Changing a minibinder against an HPr family phosphocarrier protein

The binder covered a largely hydrophobic surface of an HPr family phosphocarrier protein, formed by two helical stretches and their neighboring loops.

Target sequence: MLETTAVITLDTIQRVKNFVEVVTKYDEEITIKSHRYEVNAKSIMAIFSLNLLEPINVCLYCDDSSVVKRFVDDMKGFEKI

Starting binder, 73 residues: SLEEDLEEIKELAKKLNEKQKVKYRKKMKLVKEMLEVLKEMAEEGEDPEEVERVVKNIFKNIKSYLREELAKQ

Computed backbone of the complex, before any changes:
Amino acid sequence: MLETTAVITLDTIQRVKNFVEVVTKYDEEITIKSHRYEVNAKSIMAIFSLNLLEPINVCLYCDDSSVVKRFVDDMKGFEKI
Amino acid sequence: SLEEDLEEIKELAKKLNEKQKVKYRKKMKLVKEMLEVLKEMAEEGEDPEEVERVVKNIFKNIKSYLREELAKQ
């Protein structure tokens, strides 16, 4: 299973809520890695347990190139500007 | 305890310079909103032990942020 990673910043509660809304539309496994932790990106409680005061790594596990392309495009909205 | 964590956070934050305080206040706006959401989730029946664990992690991350900022001085 291929791993695709995006680096994002969730620095407002609205960005957190929008992010969860986006990733819950995927059937595929999406996780967030922060330091030594990896958590389910579809759980707002799990996200809150991460260090959101810094950028985080979002990982999609999927071999379907059309899903990967959609994921990369979706994550651009959460990248630090 | 959470009370001890809050006091340590207050003491560390006092040591920030003005540029660091501006950044810190922006980040604390997020933390305040997260705590309000966690309070709402607890009122709606979320497991109190899980909520407390997440709150403790939030305070730990604030202390880590503050210590890193102070190390830059």

The binder's second helix lay across target I13, M45 and F48, and its third ran along target F48 to L53. All structures and outcomes here were computed by a model, and none was measured in a lab. Each round changed the best design so far, called the reference, and was compared with it.

Round 1 changed E to D at position 33, a second-helix residue resting against target I13. Predicted affinity rose, and this became the reference. D33 kept the same contact and charge with a shorter side chain. It may cost less to hold in place, but the contacts did not explain the gain.

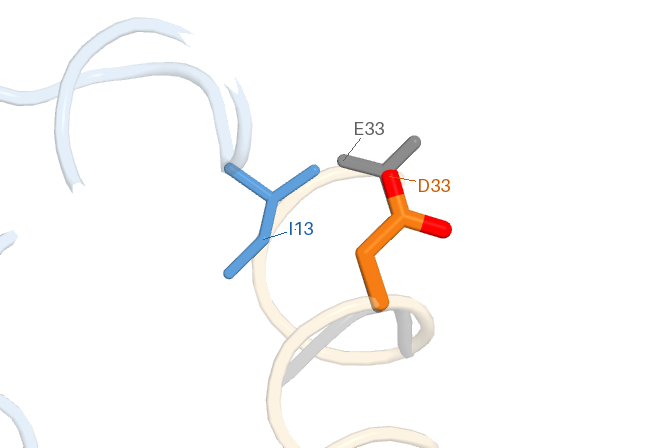
Binder E to D at position 33 beside target I13, with the old side chain gray, the new one orange and target residues blue. Only one of the repeated predictions is pictured each time, with dashes for its possible hydrogen bonds; some don't hold up in repeat predictions, and the text doesn't count them.

Round 2 changed L to Y at position 38 and E to K at position 46. The leucine had lain against target M45 and F48, and the glutamate, in a loop, against M45. Predicted affinity fell sharply. Y38 kept both partners and hydrogen-bonded to the M45 backbone, and binder N57 bonded to the target S49 backbone, but K46 only grazed M45. The bulkier ring or the reversed charge may have outweighed those bonds.

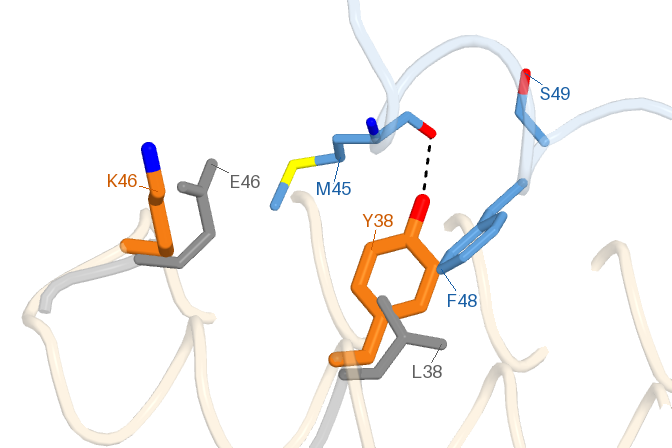
Binder L to Y at position 38 and E to K at position 46, with target M45, F48 and S49.

Round 3 changed V to I at position 37, which touched target I13 and F48, and N to H at position 61, which met target N51 from the third helix. The pair was predicted to boost binding, and both entered the reference. I37 kept the valine's partners, while H61 lay against target L50 and N51 and hydrogen-bonded to the N51 backbone. Binder N57 gained target S49, though binder M34 lost target L52. Either larger side chain could have improved the fit.

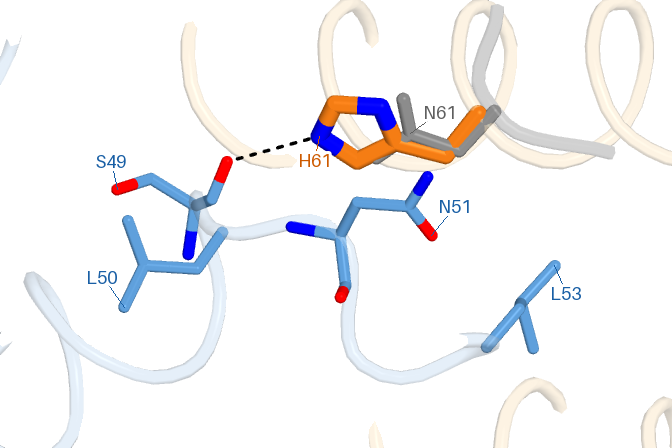
Binder N to H at position 61, with target S49, L50, N51 and L53.

Round 4 changed M to F at position 41, which touched target M45, and A to L at position 42, which had no steady partner. Predicted affinity held level, so the reference stayed. F41 reached target I44 as well as M45, without evident benefit, and L42 found no lasting contact.

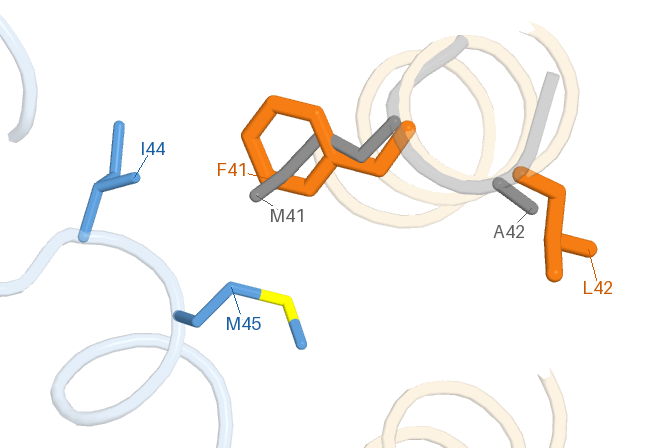
Binder M to F at position 41 and A to L at position 42, with target I44 and M45.

Round 5 changed L to S at position 38, against target M45 and F48, and E to N at position 46, against M45. The result was inferior by the score. S38 only brushed F48 and N46 left the target, although binder M34 regained target L52. Uncovering hydrophobic surface probably hurt, but the two changes could not be separated.

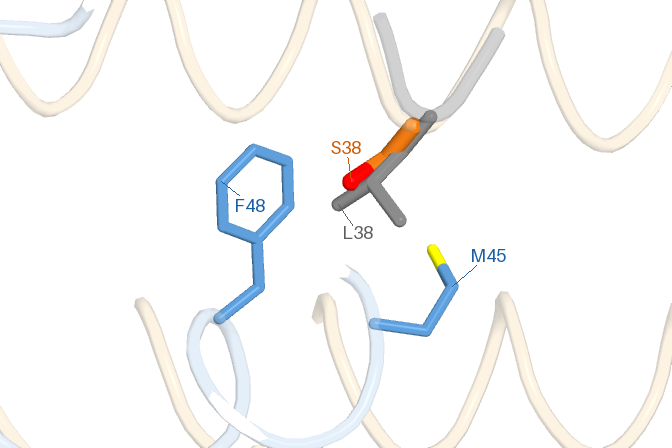
Binder L to S at position 38, with target M45 and F48.

Round 6 changed E to S at position 36, a second-helix site with no stable target contact. The score hardly moved, and the change was dropped. Serine made no steady contact either, suggesting the interface had little use for this side chain.

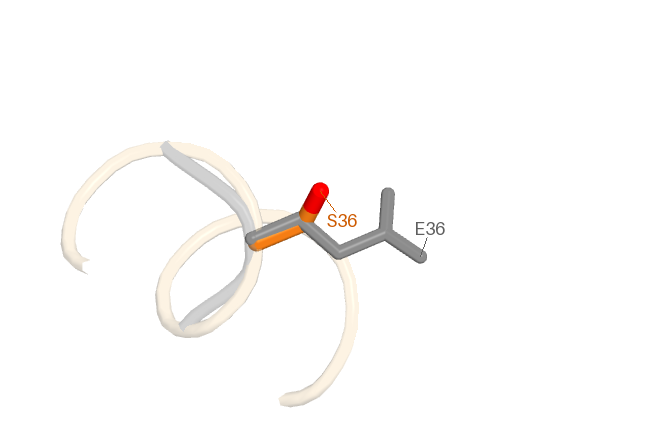
Binder E to S at position 36, with no target residue close enough to draw.

Round 7 changed L to M at position 30, which covered target D11, T12 and I13, and I to L at position 37, which touched target I13 and F48. Together they were predicted to diminish binding greatly. M30 kept its partners, but L37 held only F48, while binder M34 picked up target I13 and L52. Branching near the backbone, shared by valine and isoleucine, may help position 37 reach I13, though M30 could also have been responsible.

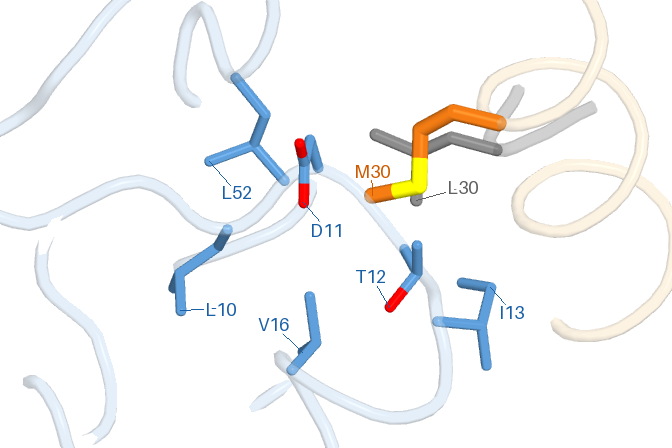
Binder L to M at position 30, with target L10, D11, T12, I13, V16 and L52.

Round 8 changed M to H at position 34, against target F48, and I to L at position 62, a third-helix residue grazing target L53. This design was far inferior by the score. The model could not place it reliably, leaving no contacts to interpret. A polar ring may suit the hydrophobic surface poorly, or leucine may have disturbed the binder's own packing.

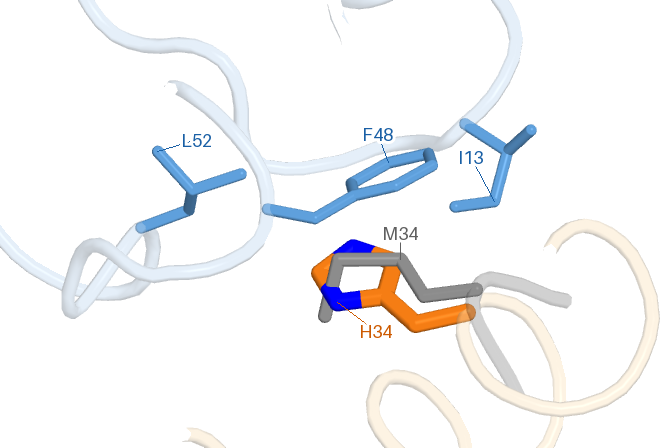
Binder M to H at position 34, with target I13, F48 and L52.

Round 9 changed E to A at position 44, late in the second helix and without a regular target partner. Predicted affinity was essentially unchanged, and the glutamate stayed. Alanine also kept clear of the target, so this charge appeared dispensable.

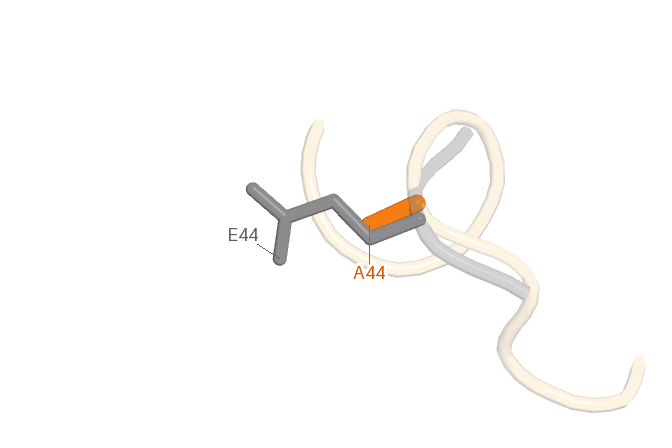
Binder E to A at position 44, with no target residue near enough to show.

Round 10 changed M to F at position 41 alone, replacing the methionine against target M45. It tied with the reference, near enough, and was not kept. The ring again touched target I44 and M45, so either large hydrophobic residue seemed adequate.

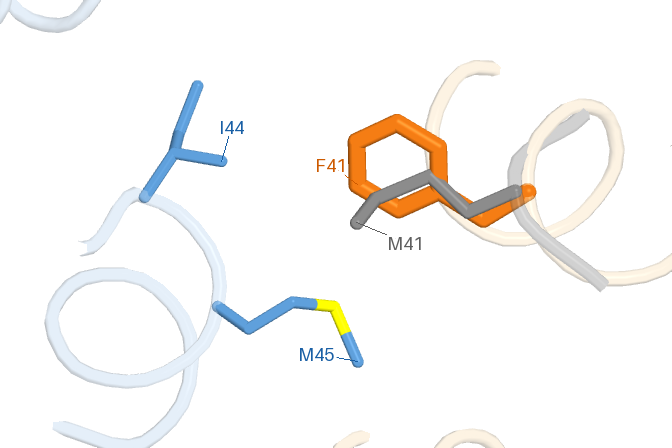
Binder M to F at position 41, with target I44 and M45.

Round 11 changed S to K at position 64, a third-helix residue with no steady hold on the target. Predicted binding was about the same, and the serine remained. Lysine skimmed target H35, N51 and E54, probably too loosely to profit from the opposite charge on E54.

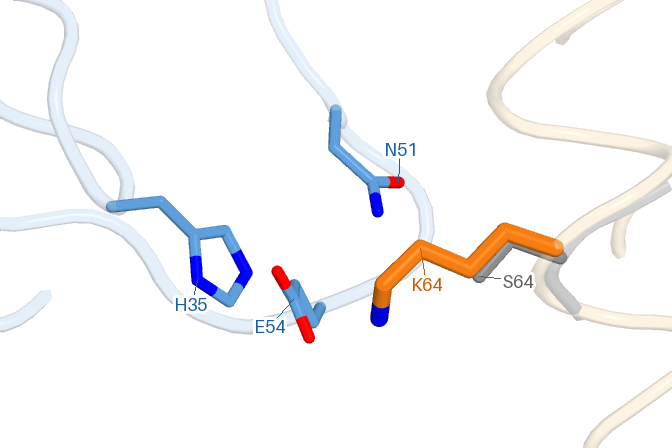
Binder S to K at position 64, with target H35, N51 and E54.

Round 12 changed V to I at position 51, which just reached target M45 from the third helix. The score showed no real difference, so the reference stood. I51 settled more firmly against M45, but binder L38, M41 and E46 already touched that residue, perhaps leaving little to gain.

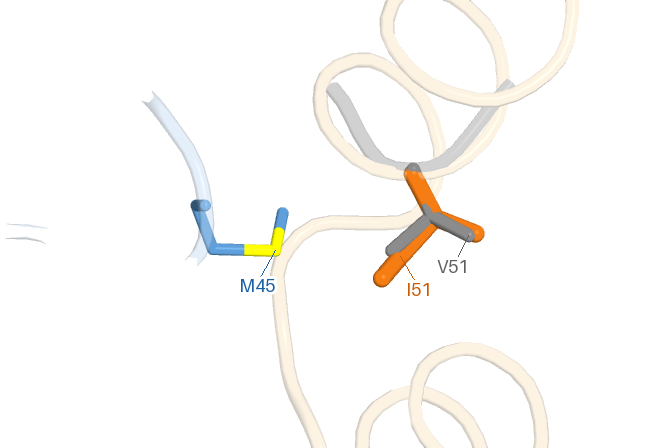
Binder V to I at position 51, with target M45.

Round 13 changed M to V at position 41, against target M45, and I to D at position 62, at the fringe of target L53. Predicted affinity fell steeply. Neither new residue held a target contact, although binder L30 gained target L52. Valine was probably too short to reach M45, and aspartate may have put a charge where the binder needed hydrophobic packing.

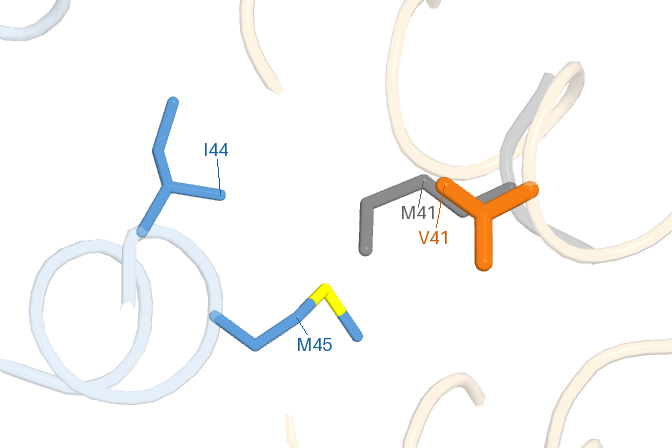
Binder M to V at position 41, with target I44 and M45.

Round 14 changed M to W at position 34, which touched target F48, and I to A at position 62, lightly touching target L53. A large fall in predicted affinity followed. W34 spread over target I13, F48, L50 and L52 and hydrogen-bonded to the F48 backbone, A62 still grazed L53, and binder L30 gained L52. However, binder D33, L38 and N57 lost target I13, F48 and S49, respectively. Tryptophan may have wedged its neighbors away, but every design that replaced I62 fared badly, so that loss could equally have been the cause.

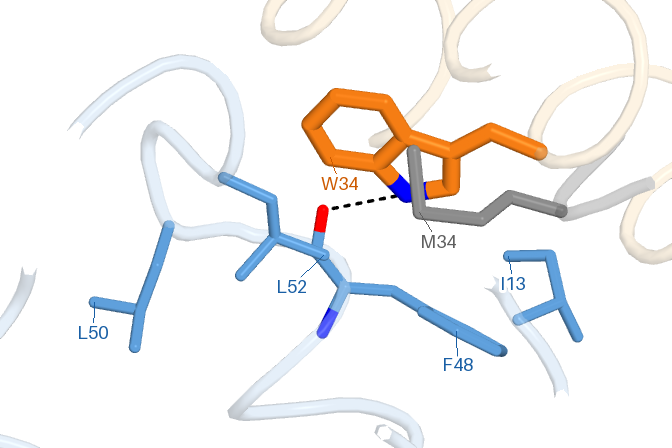
Binder M to W at position 34, with target I13, F48, L50 and L52.

Round 15 changed H to N at position 61, replacing the residue that touched target L50 and bonded to the target N51 backbone. This reversal was predicted to diminish binding. N61 retained only its contact with N51, without the hydrogen bond, and binder N57 lost target S49 as binder M34 regained target L52. The lone change isolated a benefit from histidine, probably because its ring both covers the loop and bonds to it.

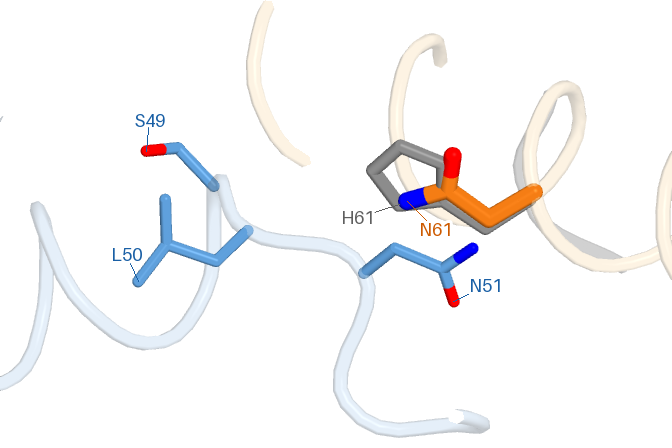
Binder H to N at position 61, with target S49, L50 and N51.

Round 16 changed K to L at position 27 and L to K at position 30. The lysine had lain along target L53 and hydrogen-bonded to its backbone, and the leucine had covered target D11, T12 and I13. By the score, the result was far inferior. No trustworthy binding arrangement emerged. Leucine cannot make that side-chain bond, and a charge beside I13 may have been costly too.

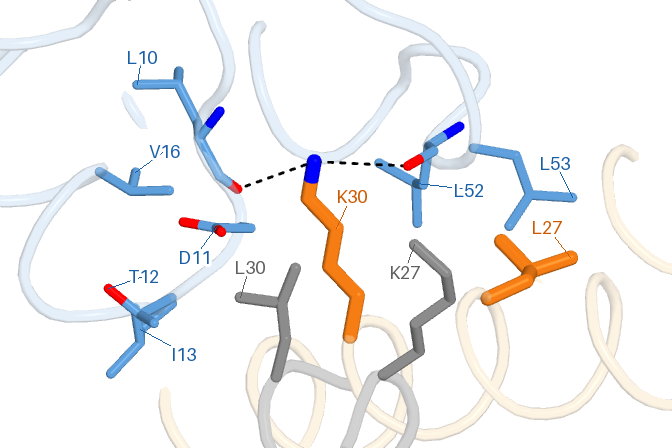
Binder L to K at position 30 and K to L at position 27, with target L10, D11, T12, I13, V16, L52 and L53.

The best design was the one from round 3, carrying E to D at position 33, V to I at position 37 and N to H at position 61. It was far superior to the start by the score, with a confidently predicted interface.

Final binder: SLEEDLEEIKELAKKLNEKQKVKYRKKMKLVKDMLEILKEMAEEGEDPEEVERVVKNIFKHIKSYLREELAKQ

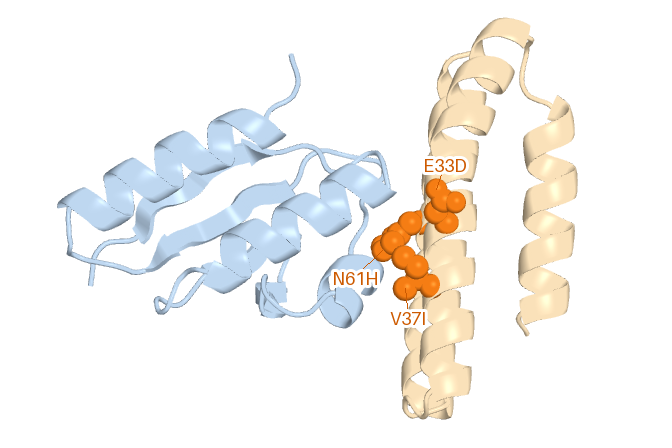
The final complex, with the target pale blue, the binder pale orange and side chains differing from the start as orange spheres.

For this target, the predictions favored medium-sized hydrophobic side chains at binder L30, M34, I37 and L38, covering target I13, M45 and F48, with M or F at position 41 reaching M45. Around these, the best-supported choices were a short acidic residue at binder position 33 and histidine at 61. Binder K27 and H61 supplied hydrogen bonds to the target's loop backbone, while binder E46, V54, N57 and Y65 completed the interface.

The predictions argued against bulky rings at binder positions 34 and 38, small residues at 38 and 41, leucine at 37, and replacing K27, L30, E46 or I62, although all those warnings came from paired changes. Extra contacts at the rim brought no predicted gain, and new hydrogen bonds did not rescue designs that lost contacts elsewhere.